The target is a TraB family protein from an unclassified Planctomycetota bacterium, possibly a single domain of it.

Target sequence: MFPTTMRRLIHIPIIHNSADLGSLSELVQAHYGKIFGETSWNQREQVVKALWTDIEANLDALRLDARKTRIYQDGLPICGFEEKIVRELARAGSSNHQLILRLLDRGAVLMGTEDSQLLMEEYEIQKHRLAQKEAESSTRAEQEKQTDRVLKERDSFIAKRIAATLKEGGVGLLFLGALHSMDELRSTDIRVETLGDSLHKTVRRPRS

Starting nanobody, numbered sequentially like the target: EVQLVESGGGLVQAGGSLRLSCVASGITPDDSLMAWYRQPPGNERDWVATIYGDLTARADSVKGRFTVSRDNAKNTLYLQMNSLEPEDTATYYCWDDSLKIWGQGTLVTVSS

Structure prediction before any mutation:
Amino acid sequence: MFPTTMRRLIHIPIIHNSADLGSLSELVQAHYGKIFGETSWNQREQVVKALWTDIEANLDALRLDARKTRIYQDGLPICGFEEKIVRELARAGSSNHQLILRLLDRGAVLMGTEDSQLLMEEYEIQKHRLAQKEAESSTRAEQEKQTDRVLKERDSFIAKRIAATLKEGGVGLLFLGALHSMDELRSTDIRVETLGDSLHKTVRRPRS
Amino acid sequence: EVQLVESGGGLVQAGGSLRLSCVASGITPDDSLMAWYRQPPGNERDWVATIYGDLTARADSVKGRFTVSRDNAKNTLYLQMNSLEPEDTATYYCWDDSLKIWGQGTLVTVSS
């Protein structure tokens, strides 16, 4: 007899298309061009699309019942317009949000996930960071400190949102970058898995 | 300072196989996005394969022939290259997206 009352959350590590970046897209593309060369952005978009194809294949292999599935999404505020936001980003070419729409068509439930004030704060920090010349190490250190603080506050908010809304007997899908931490969920009945790991390590034991 | 060091390149006949390694010389984030790129002589650097956690992707030109993998315990990224063709001749580079660094490259030459 398995203890099956635990709630299950599957973390889907994400990487963004240019459509996901909104008004920051040009700044991020310019920064990327400095590292890889100016024509390299198309190759990055190819990589992102290929990764999303693999993500969808791994997710399909899980054979989840979509009607018992809740979707939590990076950057999606609790606002009452969640589905409109997803549809607009999908139409703009976001592989992430196109996959979400396919899941919604199968009966999955879309959840507003984030605090809008924290998202606005992160946007302002990233906008300033990307627009600046690479000059002062003290300014870079302060921006990194504020970025880290906002990241931790977003993680805490997201974890509390999931704990409050994920239903027993169902599965949550968390579309969120790999640098985020859901450690606050360790004190709950929610088992967190990472997509891709589940094929050969369905349940991971902590290791040092 | 973290450095990425590629190895395993060399001369191989068409149809042959090679395994490339990329070893990180310092602390790297677990499950960061890492990738292989290649630069054919006289051309721009082209994407080959990516690993992100356990998820992988490959360029269409190498699908079915190349496999990317990672050993986090050894801080090593691998590229297994099978059924090599002369068009695979290039300098192969390792990239770590979290650290925004390139390796110095390893040359692969595929003779007909």
């Amino acid at each position: 007899m398995f203890p099956t009352t635990m709630r299950r959350l599957i973390h889907i590590p994400i990487i963004h298309n240019s459509a996901d970046l909104g008004s920051l897209s040009e700044l991020v593309q310019a920064h990327y061009g400095k590292i890889f060369g100016e024509t390299s952005w198309n190759q990055r978009e190819q990589v992102v699309k290929a990764l999303w194809t693999d993500i969808e294949a791994n997710l399909d292999a899980l054979r989840l019942d979509a009607r018992k599935t809740r979707i939590y999404q990076d950057g999606l505020p609790i606002c009452g317009f969640e589905e409109k936001i997803v549809r607009e980003l999908a139409r703009a070419g976001s592989s992430n949000h196109q996959l979400i729409l396919r899941l919604l068509d199968r009966g999955a439930v879309l959840m507003g996930t984030e605090d809008s004030q924290l998202l606005m704060e992160e946007y302002e920090i990233q906008k300033h960071r990307l627009a600046q010349k690479e000059a002062e190490s003290s300014t870079r250190a302060e921006q990194e400190k504020q970025t880290d603080r906002v990241l931790k506050e977003r993680d805490s908010f997201i974890a509390k949102r999931i704990a409050a809304t994920l239903k027993e007997g169902g599965v949550g899908l968390l579309f969120l970058g790999a640098l985020h931490s859901m450690d606050e969920l360790r004190s709950t009945d929610i088992r967190v898995e990472t997509l891709g790991d589940s094929l050969h390590k369905t349940v991971r034991r902590p290791r040092s | 300072e973290v450095q990425l060091v590629e190895s395993g390149g060399g001369l191989v006949q068409a149809g042959g196989s090679l395994r490339l390694s990329c070893v990180a010389s310092g602390i790297t984030p677990d499950d960061s996005l890492m990738a292989w790129y290649r630069q054919p002589p006289g051309n721009e650097r082209d994407w080959v394969a990516t690993i992100y956690g356990d998820l992988t992707a490959r360029a269409d030109s190498v699908k079915g022939r190349f496999t990317v993998s990672r050993d986090n315990a050894k801080n090593t990224l691998y590229l297994q290259m099978n059924s090599l063709e002369p068009e695979d001749t290039a300098t192969y580079y390792c990239w770590d997206d979290s650290l925004k660094i390139w390796g110095q490259g390893t040359l692969v030459t595929v003779s007909s």

All the structures and binding outcomes here were predicted by computer, and none was measured.

## Candidate 1: position 33

The first mutation put phenylalanine in place of Leu33, in the nanobody's CDR1. The starting design, which served as the template, had no reliable pose, so the leucine had no assignable contacts. The candidate scored below it. Its own placement was also uncertain, leaving no structural explanation.

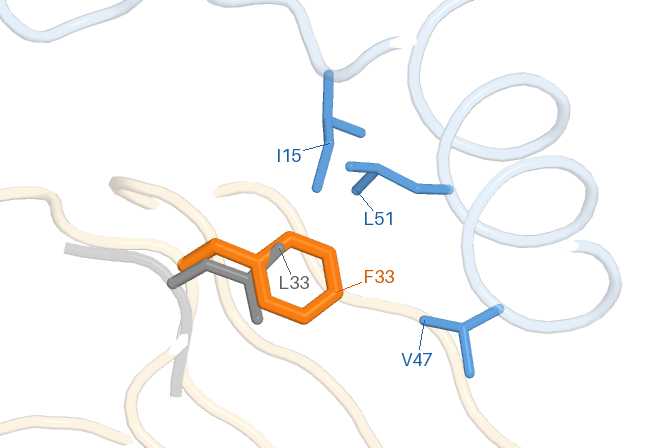
Phenylalanine in place of Leu33 near target Ile15, Val47 and Leu51, with the old side chain gray, the new one orange and target residues blue. In every panel, a dashed line is a polar contact in that particular model; some don't hold up in repeat predictions, and the text doesn't count them.

## Candidate 2: position 52

Next came phenylalanine in place of Tyr52, a CDR2 residue with no established partners. This was a poorer predicted binder. The mutation removed only a hydroxyl, but without a dependable pose its role could not be read.

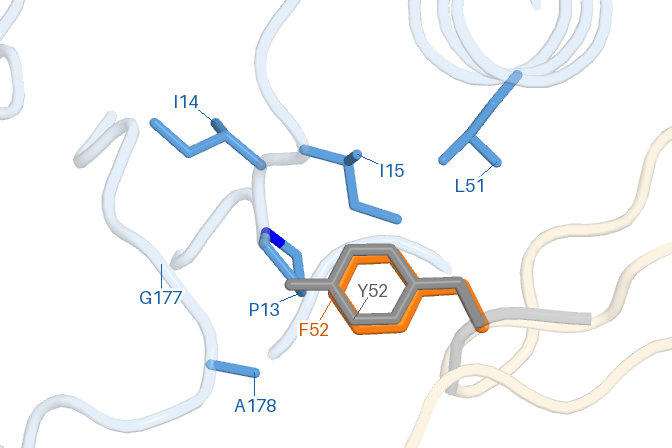
Phenylalanine in place of Tyr52, with target Pro13, Ile14 and Ile15.

## Candidate 3: positions 33 and 52

This candidate combined serine in place of Leu33 with aspartate in place of Tyr52, neither original having known contacts. It scored below the template. The pose stayed unresolved, and the effects of the two smaller, more polar side chains could not be separated.

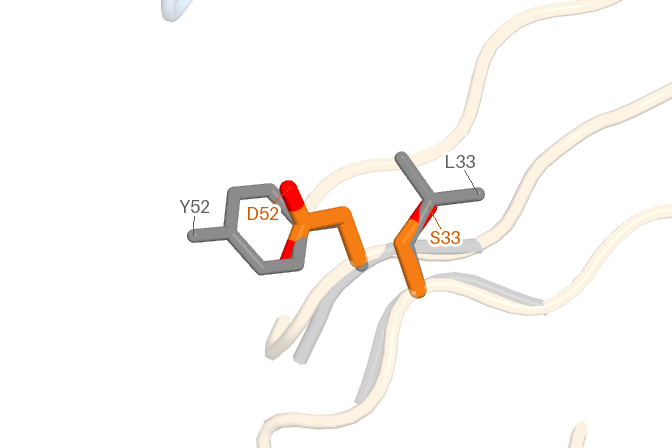
Serine in place of Leu33 and aspartate in place of Tyr52, with the old binder laid onto the new pose and no target residue close enough to draw.

## Candidate 4: position 52

Tryptophan in place of Tyr52 enlarged the ring at this still unplaced CDR2 position. The result was a poorer predicted binder, and the extra aromatic surface brought no trustworthy interface.

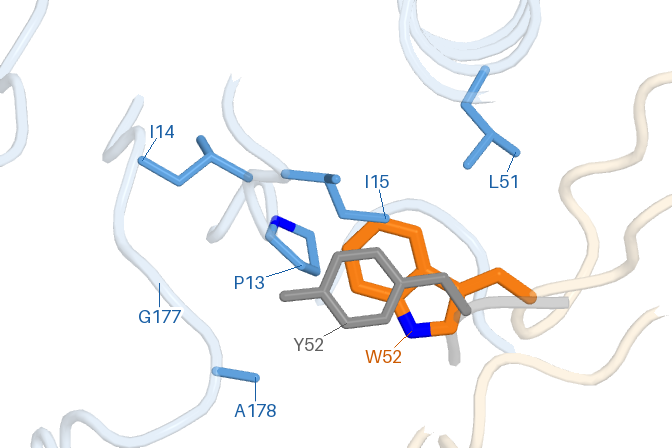
Tryptophan in place of Tyr52, with target Pro13, Ile14 and Ile15.

## Candidate 5: position 95

In CDR3, valine went in place of Trp95, whose partners were unknown. The candidate scored below the template. Much of the side chain's hydrophobic surface was gone, though the uncertain pose could not show whether that was the cause.

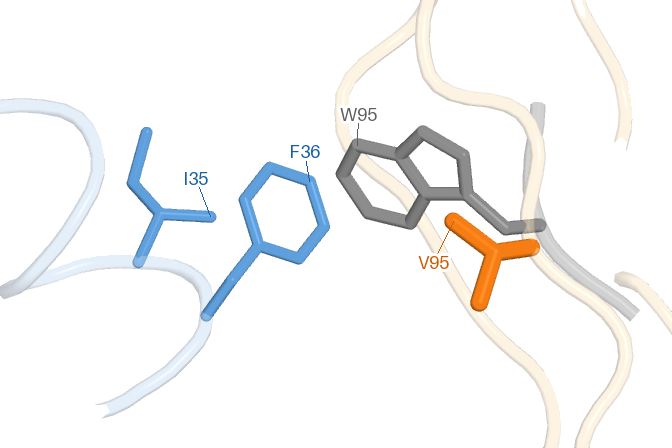
Valine in place of Trp95, with target Ile35 and Phe36.

## Candidate 6: position 59

Tyrosine in place of Ala59 added bulk at the end of CDR2, where no contacts had been established. This made a poorer predicted binder, with no firm placement to explain why.

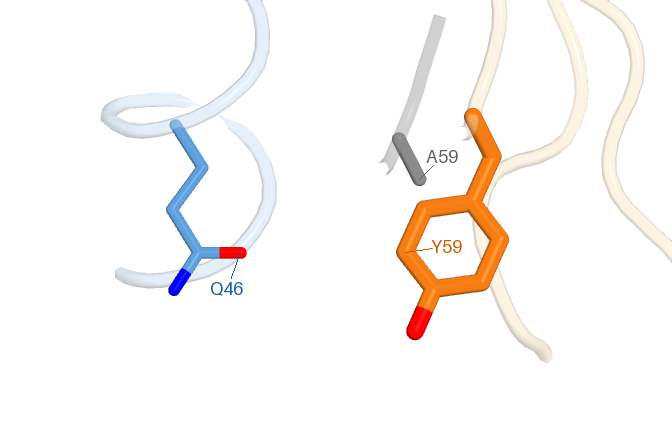
Tyrosine in place of Ala59, with target Gln46.

## Candidate 7: positions 33 and 55

Phenylalanine in place of Leu33 was paired with methionine in place of Leu55, in CDR2. Neither leucine had defined partners. The pair scored below the template and remained without a reliable pose. Phe33 had already been unfavorable alone, so little could be concluded about the methionine.

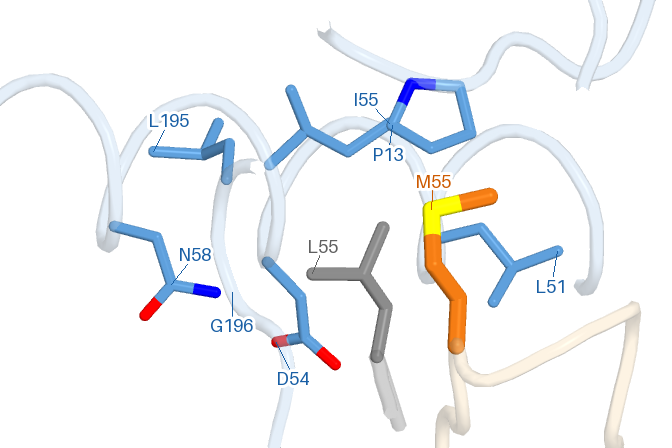
Methionine in place of Leu55, with target Pro13, Ile55, Asn58 and Leu195.

## Candidate 8: position 53

Phenylalanine in place of Gly53 added a side chain in CDR2, where the glycine had no assignable contacts. The candidate scored far above the starting design and became the template.

The nanobody now had a well-defined pose, with Phe53 against the target's His11, Pro13, Ala178, Thr194 and Arg207. A hydrophobic side chain here probably anchored the loop, and losing a flexible glycine may also have steadied it.

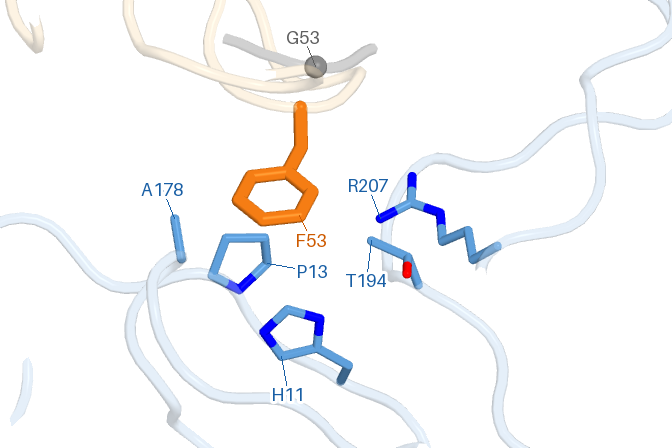
Phenylalanine in place of Gly53, with target His11, Pro13, Ala178, Thr194 and Arg207.

## Candidate 9: position 55

Phenylalanine went in place of the nanobody's Leu55, which lay against target Pro13, Ile55 and Asn58. This was a better predicted binder and was carried forward.

The ring kept those partners and also reached target Asp54, Leu195 and Gly196, suggesting a fuller fit between the helix and the neighboring loop. The nanobody's own Asp54 gained a backbone-to-backbone hydrogen bond with target Gly196. There were apparent costs: framework hydrogen bonds to target Thr39 and Gln43 disappeared, and binder Asp31 came close to the like-charged target Asp197.

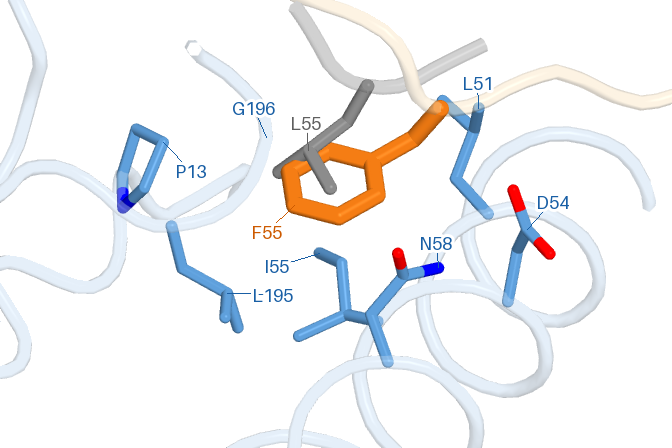
Phenylalanine in place of Leu55, with target Pro13, Asp54, Ile55, Asn58, Leu195 and Gly196.

## Candidate 10: positions 53 and 99

Two mutations came together: leucine in place of Phe53, and asparagine in place of Leu99 in CDR3. Phe53 had been touching target Pro13, Ala178, Thr194 and Gly196, while Leu99 had no consistent partner. The candidate scored above the template and replaced it.

Leu53 rested on target Pro13 and Asp197, and Asn99 likewise had no lasting contact. In the framework, Glu44 regained its hydrogen bond to target Thr39, and Tyr37 met target Ser40. Binder Asp31 no longer crowded target Asp197. Easier seating with the smaller leucine, or a more polar residue away from the interface, might have helped, but neither mutation was tested alone.

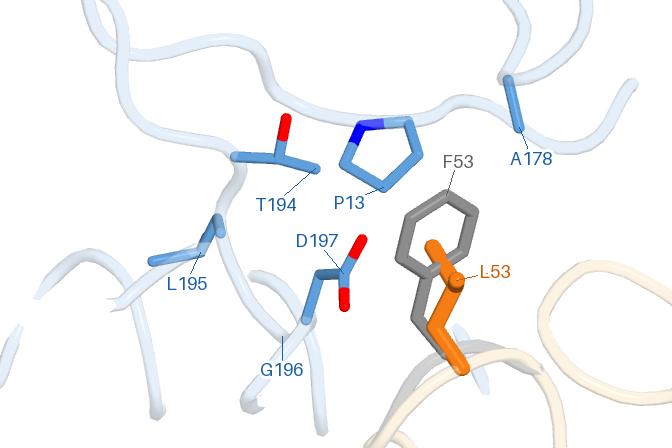
Leucine in place of Phe53, with target Pro13, Ala178, Thr194, Gly196 and Asp197.

## Candidate 11: position 100

Methionine was tried in place of Lys100, a CDR3 residue lying against target Tyr32. The candidate scored about level with the template, which was retained.

Met100 touched target His31 and Ile35 as well as Tyr32, and binder Asp97 formed a salt bridge with target Arg44. These additions brought no net gain. A long, flexible side chain seemed sufficient here, charged or not.

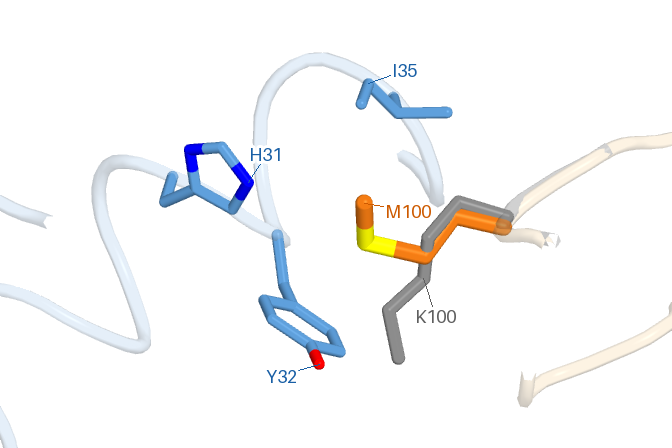
Methionine in place of Lys100, with target His31, Tyr32 and Ile35.

## Candidate 12: position 54

Phenylalanine went in place of the nanobody's Asp54, in CDR2. The aspartate touched target Gly196 and Asp197 and hydrogen-bonded to the backbones of Gly196 and Ser198. This was about as good a predicted binder as the template, which stayed.

Phe54 lay on target Thr194, Gly196 and Asp197 without those bonds. Binder Tyr52 gained contact with target Ile14, while Phe55 lost Gly196. New packing may have roughly offset the lost polar interactions.

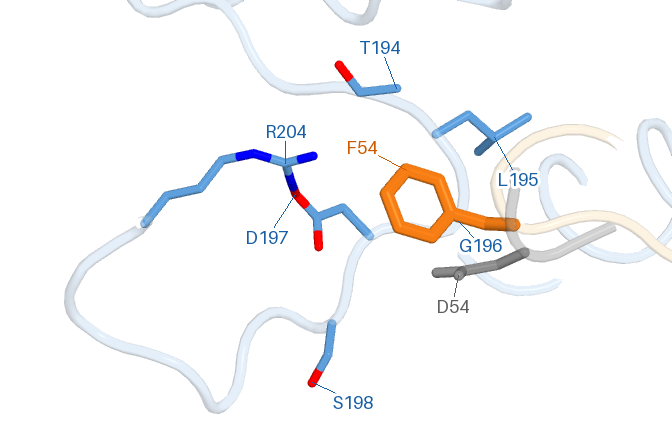
Phenylalanine in place of binder Asp54, with target Thr194, Gly196, Asp197 and Ser198.

## Candidate 13: position 95

Asparagine went in place of Trp95, whose ring rested on target Ile35 and Phe36. The candidate scored below the template.

Asn95 only grazed Phe36, and the framework lost Tyr37's contacts with target Phe36 and Ser40, along with Glu44's bond to Thr39. Binder Asp97 gained polar links to target Tyr32 and Arg44, and Lys100 reached Ile35, but these did not compensate. Together with the earlier valine result, this suggested that the hydrophobic patch needed a large side chain.

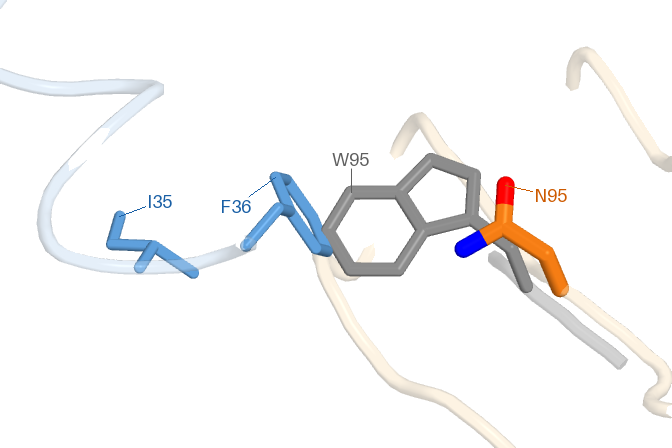
Asparagine in place of Trp95, with target Ile35 and Phe36.

## Candidate 14: position 57

Valine went in place of Ala57, a CDR2 residue sitting against the target helix at Ala50 and Leu51. This was a far poorer predicted binder, and the alanine was kept.

Val57 had the same partners, but binder Thr50 lost target Leu51, Phe55 lost Pro13, and Arg45 lost its backbone hydrogen bond to Gln43. Binder Leu33 did pick up target Ile15. The branched side chain was probably too bulky for this close approach and displaced its neighbors.

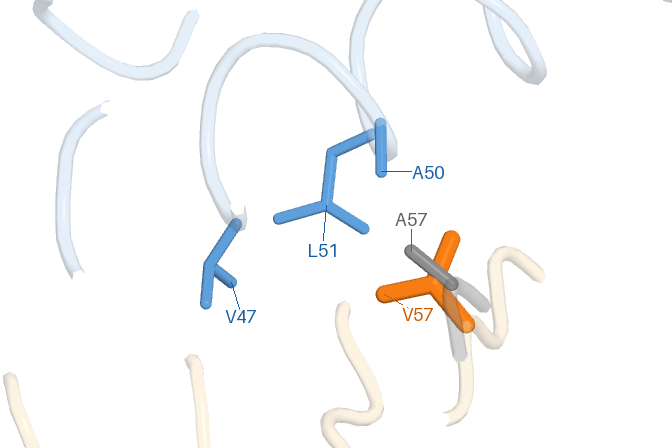
Valine in place of Ala57, with target Val47, Ala50 and Leu51.

## Candidate 15: position 56

Valine went in place of Thr56, a CDR2 residue whose backbone hydrogen-bonded to target Asp54. It scored about the same as the template, which stood. Val56 kept the bond, as expected for a main-chain interaction, so the threonine hydroxyl appeared dispensable.

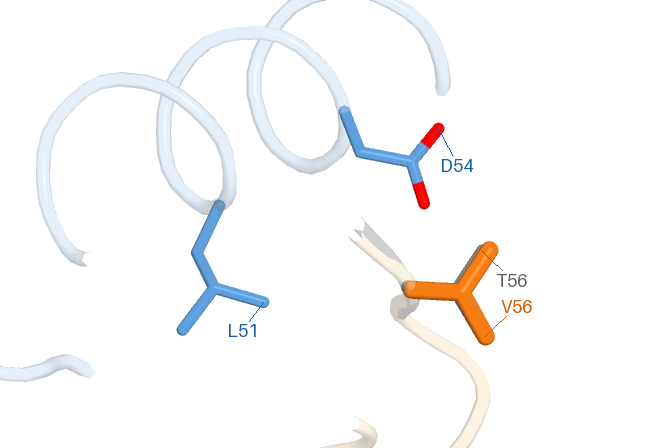
Valine in place of Thr56, with target Leu51 and Asp54.

## What the predictions favor

The best design was candidate 10, with leucine in place of Gly53, phenylalanine in place of Leu55 and asparagine in place of Leu99. It scored far above the start and had a confidently modelled interface.

Final sequence: EVQLVESGGGLVQAGGSLRLSCVASGITPDDSLMAWYRQPPGNERDWVATIYLDFTARADSVKGRFTVSRDNAKNTLYLQMNSLEPEDTATYYCWDDSNKIWGQGTLVTVSS

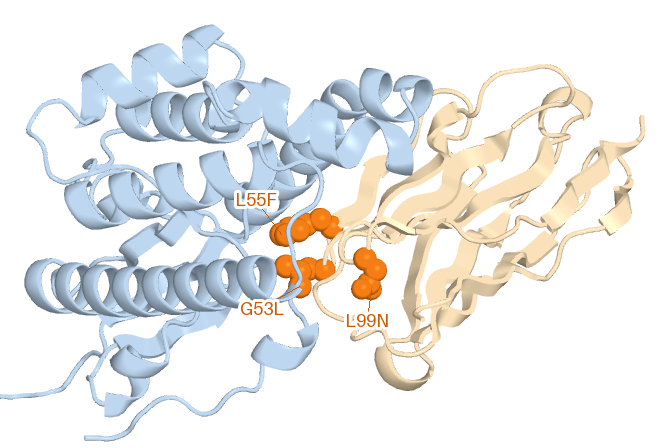
The final complex, with the target pale blue, the binder pale orange and side chains that differ from the start as orange spheres.

In CDR2, the predictions favored a hydrophobic side chain at binder position 53 against target Pro13, a phenylalanine at 55 between target Ile55 and Leu195, and a small alanine at 57 against the helix. Tyr52 lay on target Pro13 and Ile15 and hydrogen-bonded to Ile14's backbone. Every candidate replacing it scored lower, although all were tested before the pose settled.

A second patch, target Ile35 and Phe36, favored the large ring of binder Trp95, supported by framework Tyr37 and Trp102. Framework Glu44, Arg45 and Trp47 added hydrogen bonds to target Thr39 and Gln43, though these positions were never varied. Binder positions 54, 56 and 100 tolerated the hydrophobic replacements tried, without benefit. The predictions argued against glycine at 53, a smaller side chain at 95 and, especially, added bulk at 57.